Substitutions in a minibinder against a Bacteroidota transcriptional regulator

The target is a transcriptional regulator from Bacteroidota, or possibly one domain of it.

Target sequence: MKAVFIIFNQAITNKVEKALELAQIKGFSKWNEMVGAGSNEGEPHLGTHVWPSLNSGIFTVLEDEKVKTLLNLIEQINNIAEAQGIHAFVWNIETMV

The binder is a 91-residue minibinder with this starting sequence: HHHHQQQQQQEQEEERLEELEFLVMLAQSISDNAQKADDEEAREDHITALQIVLEMAREALEEIEEESEELEEYAEIIEALEIRVEELIAQ

Folding the sequences together gives this model.
Amino acid sequence: MKAVFIIFNQAITNKVEKALELAQIKGFSKWNEMVGAGSNEGEPHLGTHVWPSLNSGIFTVLEDEKVKTLLNLIEQINNIAEAQGIHAFVWNIETMV
Amino acid sequence: HHHHQQQQQQEQEEERLEELEFLVMLAQSISDNAQKADDEEAREDHITALQIVLEMAREALEEIEEESEELEEYAEIIEALEIRVEELIAQ
Repeated sequence: MKAVFIIFNQAITNKVEKALELAQIKGFSKWNEMVGAGSNEGEPHLGTHVWPSLNSGIFTVLEDEKVKTLLNLIEQINNIAEAQGIHAFVWNIETMV
Repeated sequence: HHHHQQQQQQEQEEERLEELEFLVMLAQSISDNAQKADDEEAREDHITALQIVLEMAREALEEIEEESEELEEYAEIIEALEIRVEELIAQ
């Protein structure tokens, strides 16, 4: 089992959730209105009058097959939505309850 | 109230069209990458993703009742990509 955490601009939530649907992922937890600062080339997402954008995050636990499909879809979304980069992080789960 | 109902219907149709556009763009991107793939595992992964996306794009297209030149263009793209999938599988 793998844990997947996805960070993305809140404005593209619909696209990220569609990727989950396409990968047949039904269970996830979502955080909204996340603040953060990205790479040296990106603008910060702080939810202020100057930097109004916010991030969202999604966490889910998946089998390896669904991880491959999800990551492929996220990569393709990044290819077509250049200004709205999506970052996905994957870990092995050693133990769960 | 007719005005609220018309606005809700227009918003739902707009949302369906936006979804279709996204699915078509996504399928085109995956198709391009499937053609460029250097190894068989990557190629097979792209073909699988493309099939999933095209099935949903076809369903989204069929849910839109209004006809337009834009929808006809999307239908032609979907059909061409469905043929492309068969060609990719045959390789």

The site lies mainly on two helical stretches of the target. One presents Lys15, Lys18, Glu21 and Leu22, and the other includes Lys68, Asn72, Leu73, Gln76, Ile77 and Ile80. The binder meets them with its first and second helices.

All structures and binding effects here are computed, and none is measured. Each design applies its substitutions to the working design, meaning the best binder so far, which is initially the starting sequence.

1. Is His46 to Asn expected to weaken binding? Prediction: No, binding looks unaffected, and the working design keeps histidine. From the binder's second helix, either side chain forms a hydrogen bond with target Asn72, so an amide seems able to do the polar job of the imidazole ring.

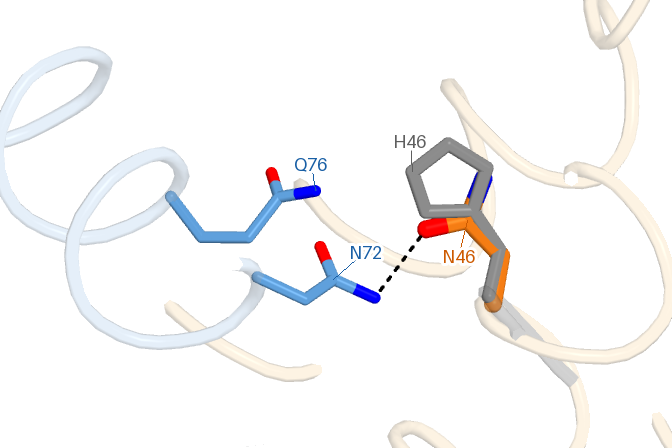
His46 to Asn, with the old side chain in gray, the new one in orange, and target Asn72 and Gln76 in blue. In every panel, a dashed line is a polar contact in that particular model; the description keeps to bonds found in a majority of the models.

2. How does Met25 to Pro compare with the working design in predicted affinity? Prediction: It matches closely and is not adopted. Met25, in the binder's first helix, rests against target Ile80, which proline only grazes. Binder Leu23 also loses target Lys18, but binder Leu26 reaches target Ile77 and new hydrogen bonds form to target Asn72 and Gln76. Proline usually strains a helix, and these gains may offset the cost.

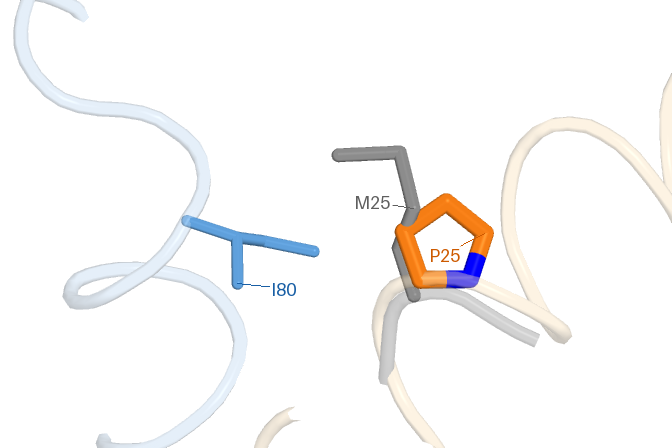
Met25 to Pro beside target Ile80.

3. With Phe22 to Ile and Ser29 to Leu, is the design expected to bind less or more avidly? Prediction: Far less avidly. In the binder's first helix, Phe22 lies against target Lys15, Lys18 and Ile77, while Ser29 hydrogen-bonds to target Gln76 and touches Ile80. The altered binder cannot be placed reliably, so its contacts are unknown, and neither substitution can be blamed alone.

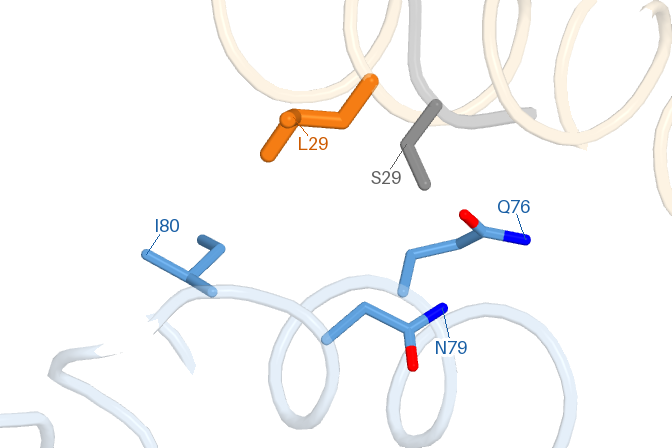
Ser29 to Leu with target Gln76, Asn79 and Ile80.

4. Are Phe22 to Asp and Ile52 to Val expected to weaken binding? Prediction: Yes, greatly, and no dependable bound arrangement emerges. Aspartate replaces a broad nonpolar ring with a short charged group, while valine shortens a second-helix side chain that touches target Leu22. Lost hydrophobic contact is a plausible cause at either position.

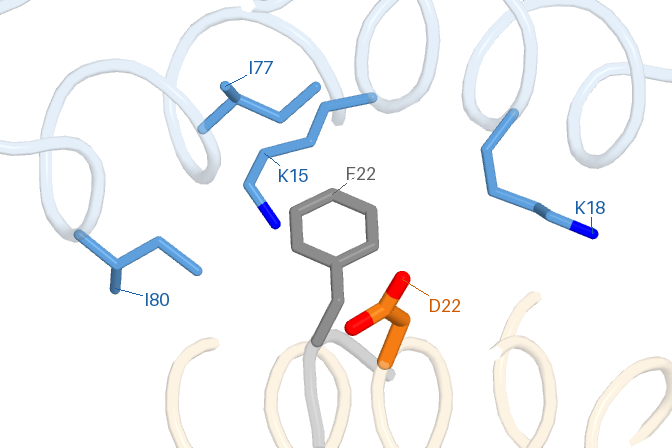
Phe22 to Asp with target Lys15, Lys18, Ile77 and Ile80.

5. How does the modelled affinity compare after Ser29 to Ala and Ile30 to Thr? Prediction: It falls far short of the working design. Both original residues meet target Gln76, serine through a hydrogen bond and isoleucine through packing. Removing the serine hydroxyl while making its neighbour smaller and more polar may undermine that patch, though the complex is too uncertain to show how.

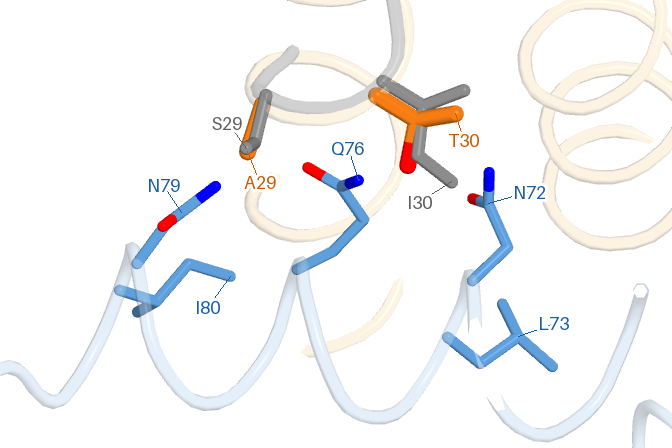
Ser29 to Ala and Ile30 to Thr near target Asn72, Leu73, Gln76, Asn79 and Ile80.

6. Does Glu41 to Ile give less or more avid binding in the model? Prediction: About equally avid binding, so glutamate stays. Binder Glu41, in the second helix, forms a salt bridge with target Lys68, whereas isoleucine makes no lasting contact. The ion pair appears dispensable, as is common where water competes for both charges.

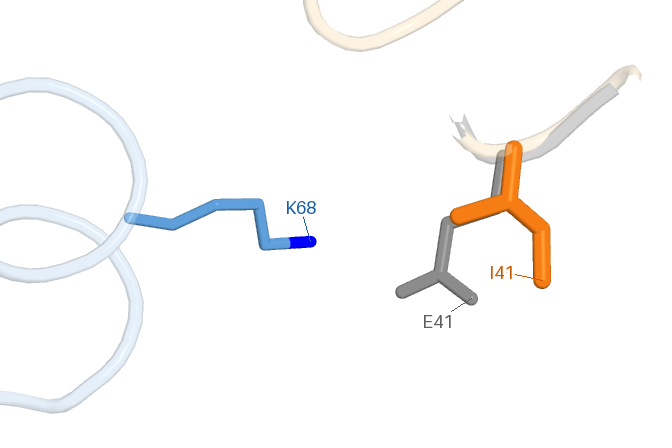
Glu41 to Ile beside target Lys68.

7. Do Glu41 to Asp and Val53 to Thr weaken predicted binding? Prediction: Yes, by a wide margin. Aspartate loses the salt bridge to target Lys68. Valine sits against target Leu22, but threonine only brushes Leu22 and Leu73. Since design 6 tolerates losing the bridge, a hydroxyl facing two leucines is the likelier problem, although that substitution is not tested alone.

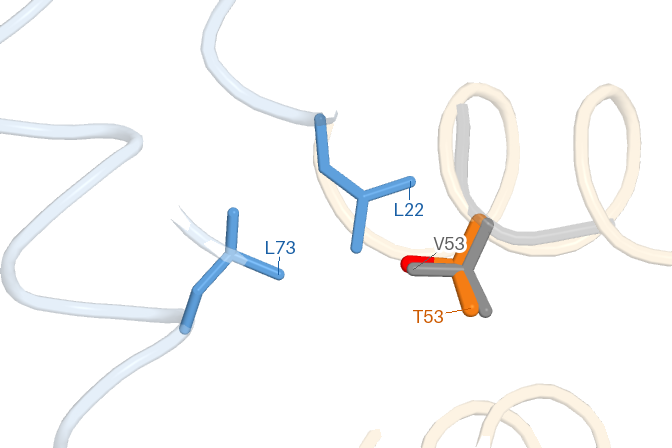
Val53 to Thr with target Leu22 and Leu73.

8. Where does Glu13 to Asp stand against the working design in computed affinity? Prediction: About level, and it is not kept. Neither side chain at this first-helix position has a steady contact with the target, so shortening it while preserving the charge presumably leaves the interface alone.

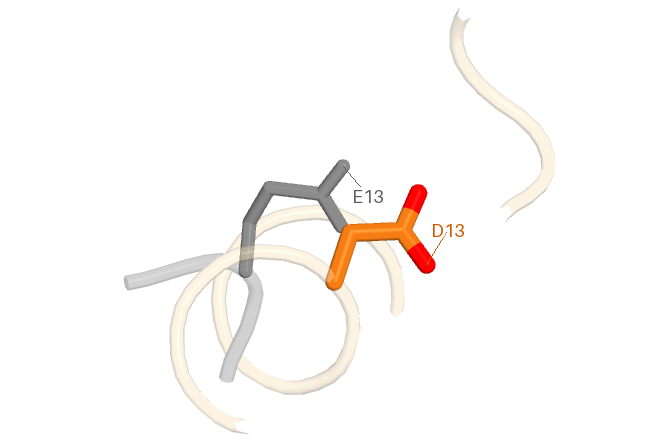
Glu13 to Asp, with no target residue near enough to be drawn.

9. With Asp45 to Leu and Ile52 to Leu, is the design expected to bind less or more avidly? Prediction: More avidly, and both substitutions enter the working design. In the binder's second helix, Asp45 scarcely reaches target Lys68 and Asn72, whereas Leu45 lies against Lys68 and has a backbone hydrogen bond with Asn72. Binder Leu52 preserves the contact with target Leu22. Elsewhere, binder Leu26 gains target Ile77 and binder Met25 loses target Ile80. Leucine may suit the hydrocarbon stem of the lysine, but the two substitutions cannot be credited separately.

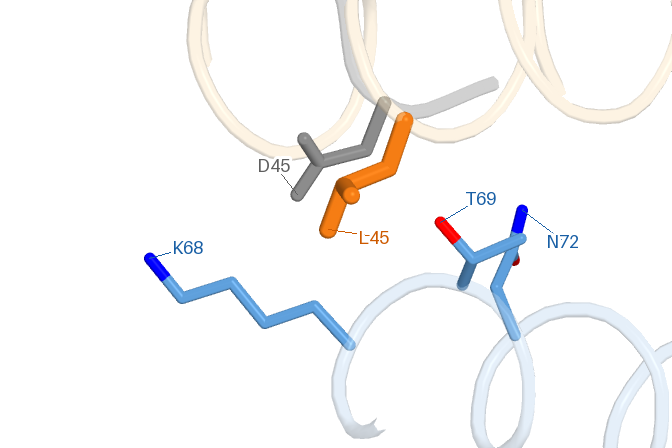
Asp45 to Leu with target Lys68, Thr69 and Asn72.

10. Is Ile30 to Asn expected to weaken binding? Prediction: Yes, it is. Packing against target Gln76 gives way to a hydrogen bond with target Asn72. Binder Met25 regains target Ile80, but binder Leu26 and Leu52 lose target Ile77 and Leu22, respectively, and the backbone hydrogen bond at binder Leu45 disappears. The new polar contact apparently fails to repay these losses.

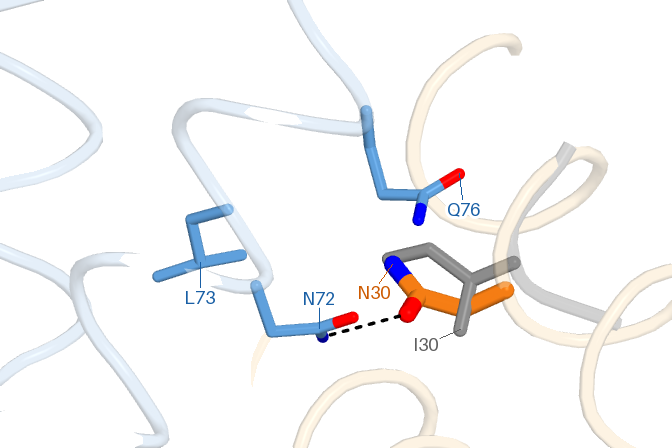
Ile30 to Asn with target Asn72, Leu73 and Gln76.

11. How does Ser29 to Lys compare with the working design in predicted affinity? Prediction: It is a close match, and serine remains. Lysine gives up the hydrogen bond to target Gln76 and leans on target Asn79, while binder Phe22 loses touch with target Ile80. The serine's bond thus seems replaceable, so its loss alone may not explain designs 3 and 5.

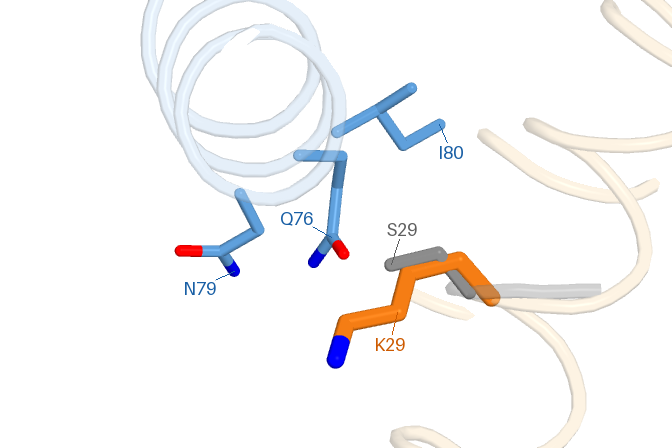
Ser29 to Lys with target Gln76, Asn79 and Ile80.

12. Does His46 to Phe make modelled binding less or more avid? Prediction: Less avid. In the working design, histidine hydrogen-bonds to target Asn72 and Gln76. Phenylalanine merely rests against Asn72, as binder Leu45 now also does. Together with the tolerated asparagine of design 1, this suggests that hydrogen bonding matters more here than having a ring.

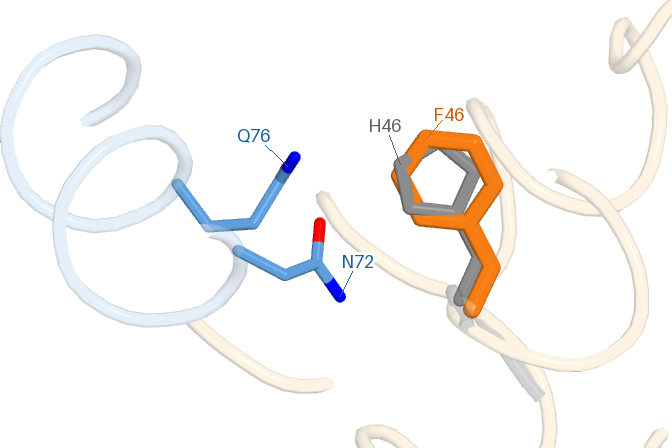
His46 to Phe with target Asn72 and Gln76.

13. Do Phe22 to Ile and Leu45 to Thr weaken predicted binding? Prediction: Yes, severely, leaving no trustworthy placement of the binder. Its Phe22 normally spans target Lys15, Lys18, Ile77 and Ile80, and its Leu45 covers target Lys68. Both replacements are smaller and branch next to the backbone, which could cost reach and helix stability, but their effects cannot be separated.

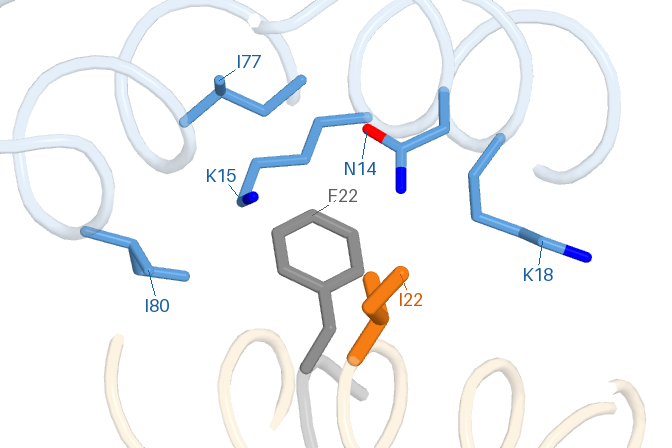
Phe22 to Ile with target Asn14, Lys15, Lys18, Ile77 and Ile80.

14. How does the computed affinity compare after Glu19 to Asp and Leu45 to Phe? Prediction: It falls far below that of the working design. Binder Glu19, in the first helix, lies along target Lys18 and forms a salt bridge with it. Aspartate may be too short for that role, or phenylalanine too bulky beside target Lys68 and Asn72. The binding geometry is too doubtful to settle the matter.

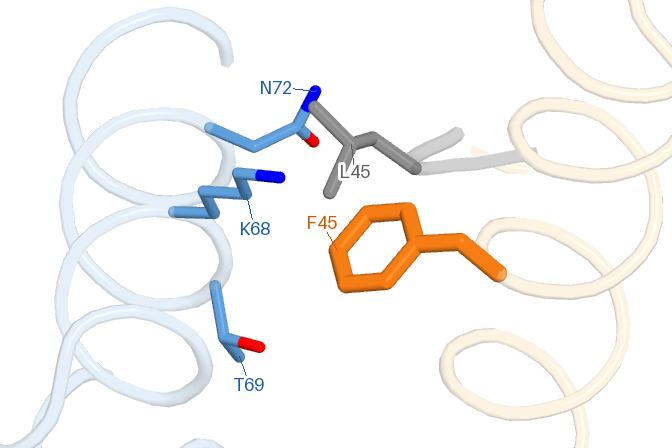
Leu45 to Phe with target Lys68, Thr69 and Asn72.

15. With Asn33 to Leu, is the design expected to bind less or more avidly? Prediction: Much less avidly. This first-helix asparagine hydrogen-bonds to target Gln76. Leucine is similar in size and still touches Gln76, but cannot pair with its amide, and binder Leu45 also loses its backbone hydrogen bond with target Asn72. The position seems to need a polar partner for the glutamine.

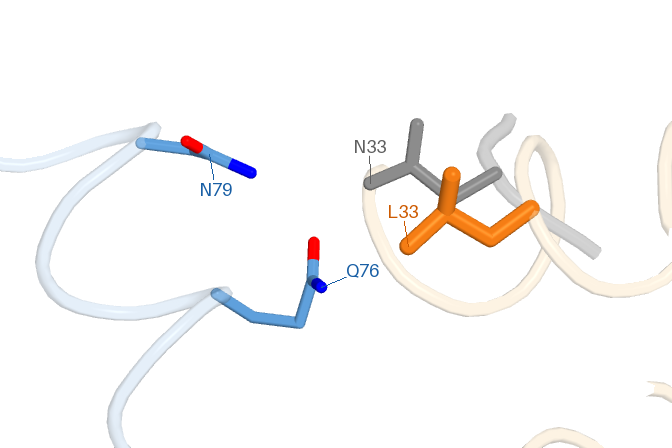
Asn33 to Leu with target Gln76 and Asn79.

16. Is Leu26 to Met expected to weaken binding? Prediction: Yes, sharply. From the binder's first helix, leucine contacts target Gln76, Ile77 and Ile80. Methionine keeps both isoleucines and trades Gln76 for target Leu73. Its greater flexibility may carry a cost, but the contacts alone do not explain so large a drop.

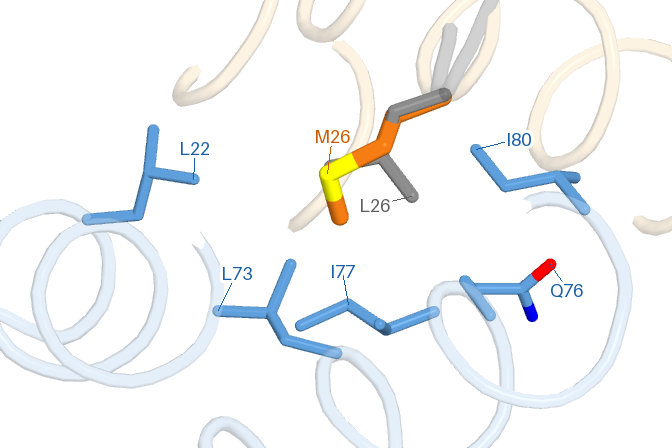
Leu26 to Met with target Leu22, Leu73, Gln76, Ile77 and Ile80.

17. How does Phe22 to Met compare with the working design in predicted affinity? Prediction: It falls far short. Methionine retains target Lys18 but loses Lys15, Ile77 and Ile80, and binder Leu45 exchanges its backbone hydrogen bond with target Asn72 for simple packing. This single substitution suggests that the broad ring is needed to bridge the two target helices, which fits the poor results of designs 3, 4 and 13.

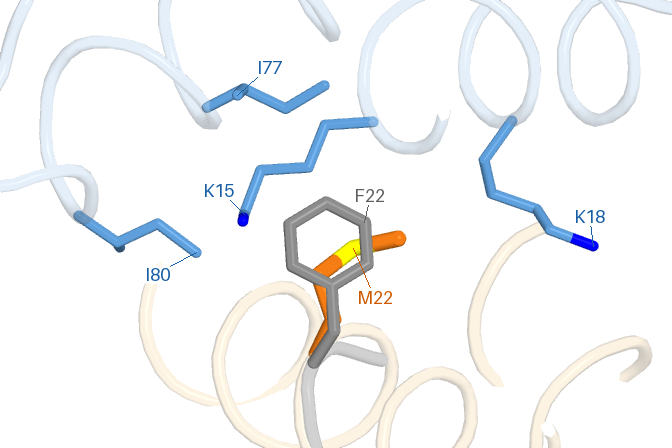
Phe22 to Met with target Lys15, Lys18, Ile77 and Ile80.

18. Does Ala49 to Thr make modelled binding less or more avid? Prediction: More avid, and threonine joins the working design. Alanine, in the binder's second helix, only skims target Asn72 and Leu73. Threonine hydrogen-bonds to the first and presses against the second, so its hydroxyl and methyl groups seem to match this mixed patch. Binder Met25 regains target Ile80, and binder Leu45 now touches target Asn72 without the backbone hydrogen bond. The gain comes even though binder Leu26 loses target Ile77 and binder Leu52 loses target Leu22.

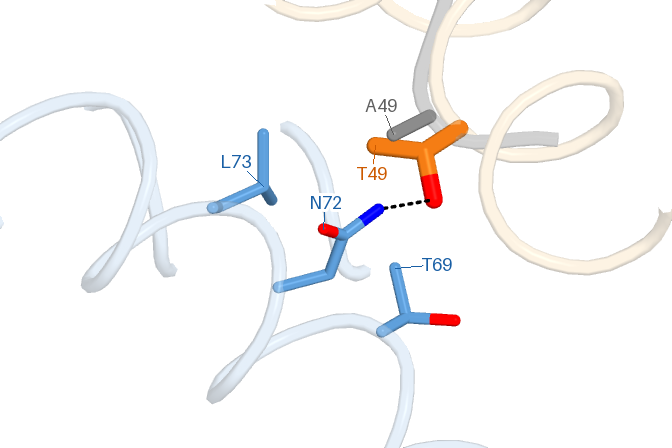
Ala49 to Thr with target Thr69, Asn72 and Leu73.

The best design overall is design 18, which carries Asp45 to Leu, Ala49 to Thr and Ile52 to Leu. It is predicted to bind far better than the starting binder, and its interface is modelled with confidence.

Final sequence: HHHHQQQQQQEQEEERLEELEFLVMLAQSISDNAQKADDEEARELHITTLQLVLEMAREALEEIEEESEELEEYAEIIEALEIRVEELIAQ

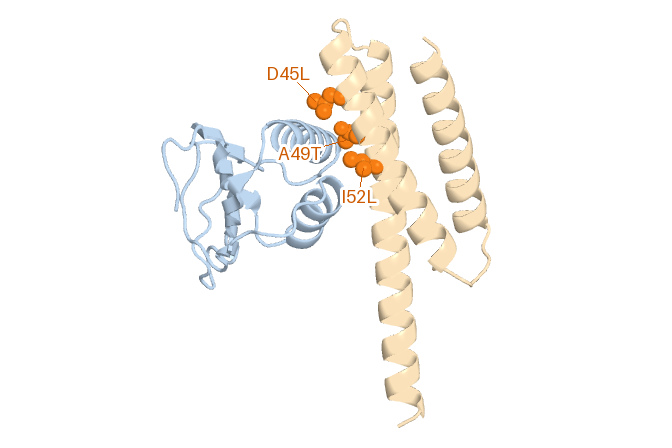
The final complex, with the target in pale blue, the binder in pale orange, and the side chains that differ from the start as orange spheres.

On the binder's first helix, the predictions favor an aromatic Phe22 spanning target Lys15, Lys18, Ile77 and Ile80, with leucine rather than methionine at position 26. Around target Gln76, they favor nonpolar packing from binder Ile30 and a hydrogen bond from binder Asn33. Binder Glu19 keeps its salt bridge to target Lys18, though its importance is not isolated.

On the second helix, they favor a hydrogen-bonding side chain at position 46 and threonine at 49, both facing target Asn72, with the threonine also meeting target Leu73. Leucines at binder positions 45 and 52 are favored as a pair, and position 53 probably needs to stay nonpolar against target Leu22.

Binder positions 13, 25, 29 and 41 each tolerate a single substitution without predicted benefit. The changes to avoid are removing the ring at 22, making 30 or probably 53 polar, and replacing the hydrogen-bonding groups at 33 or 46 with hydrocarbon.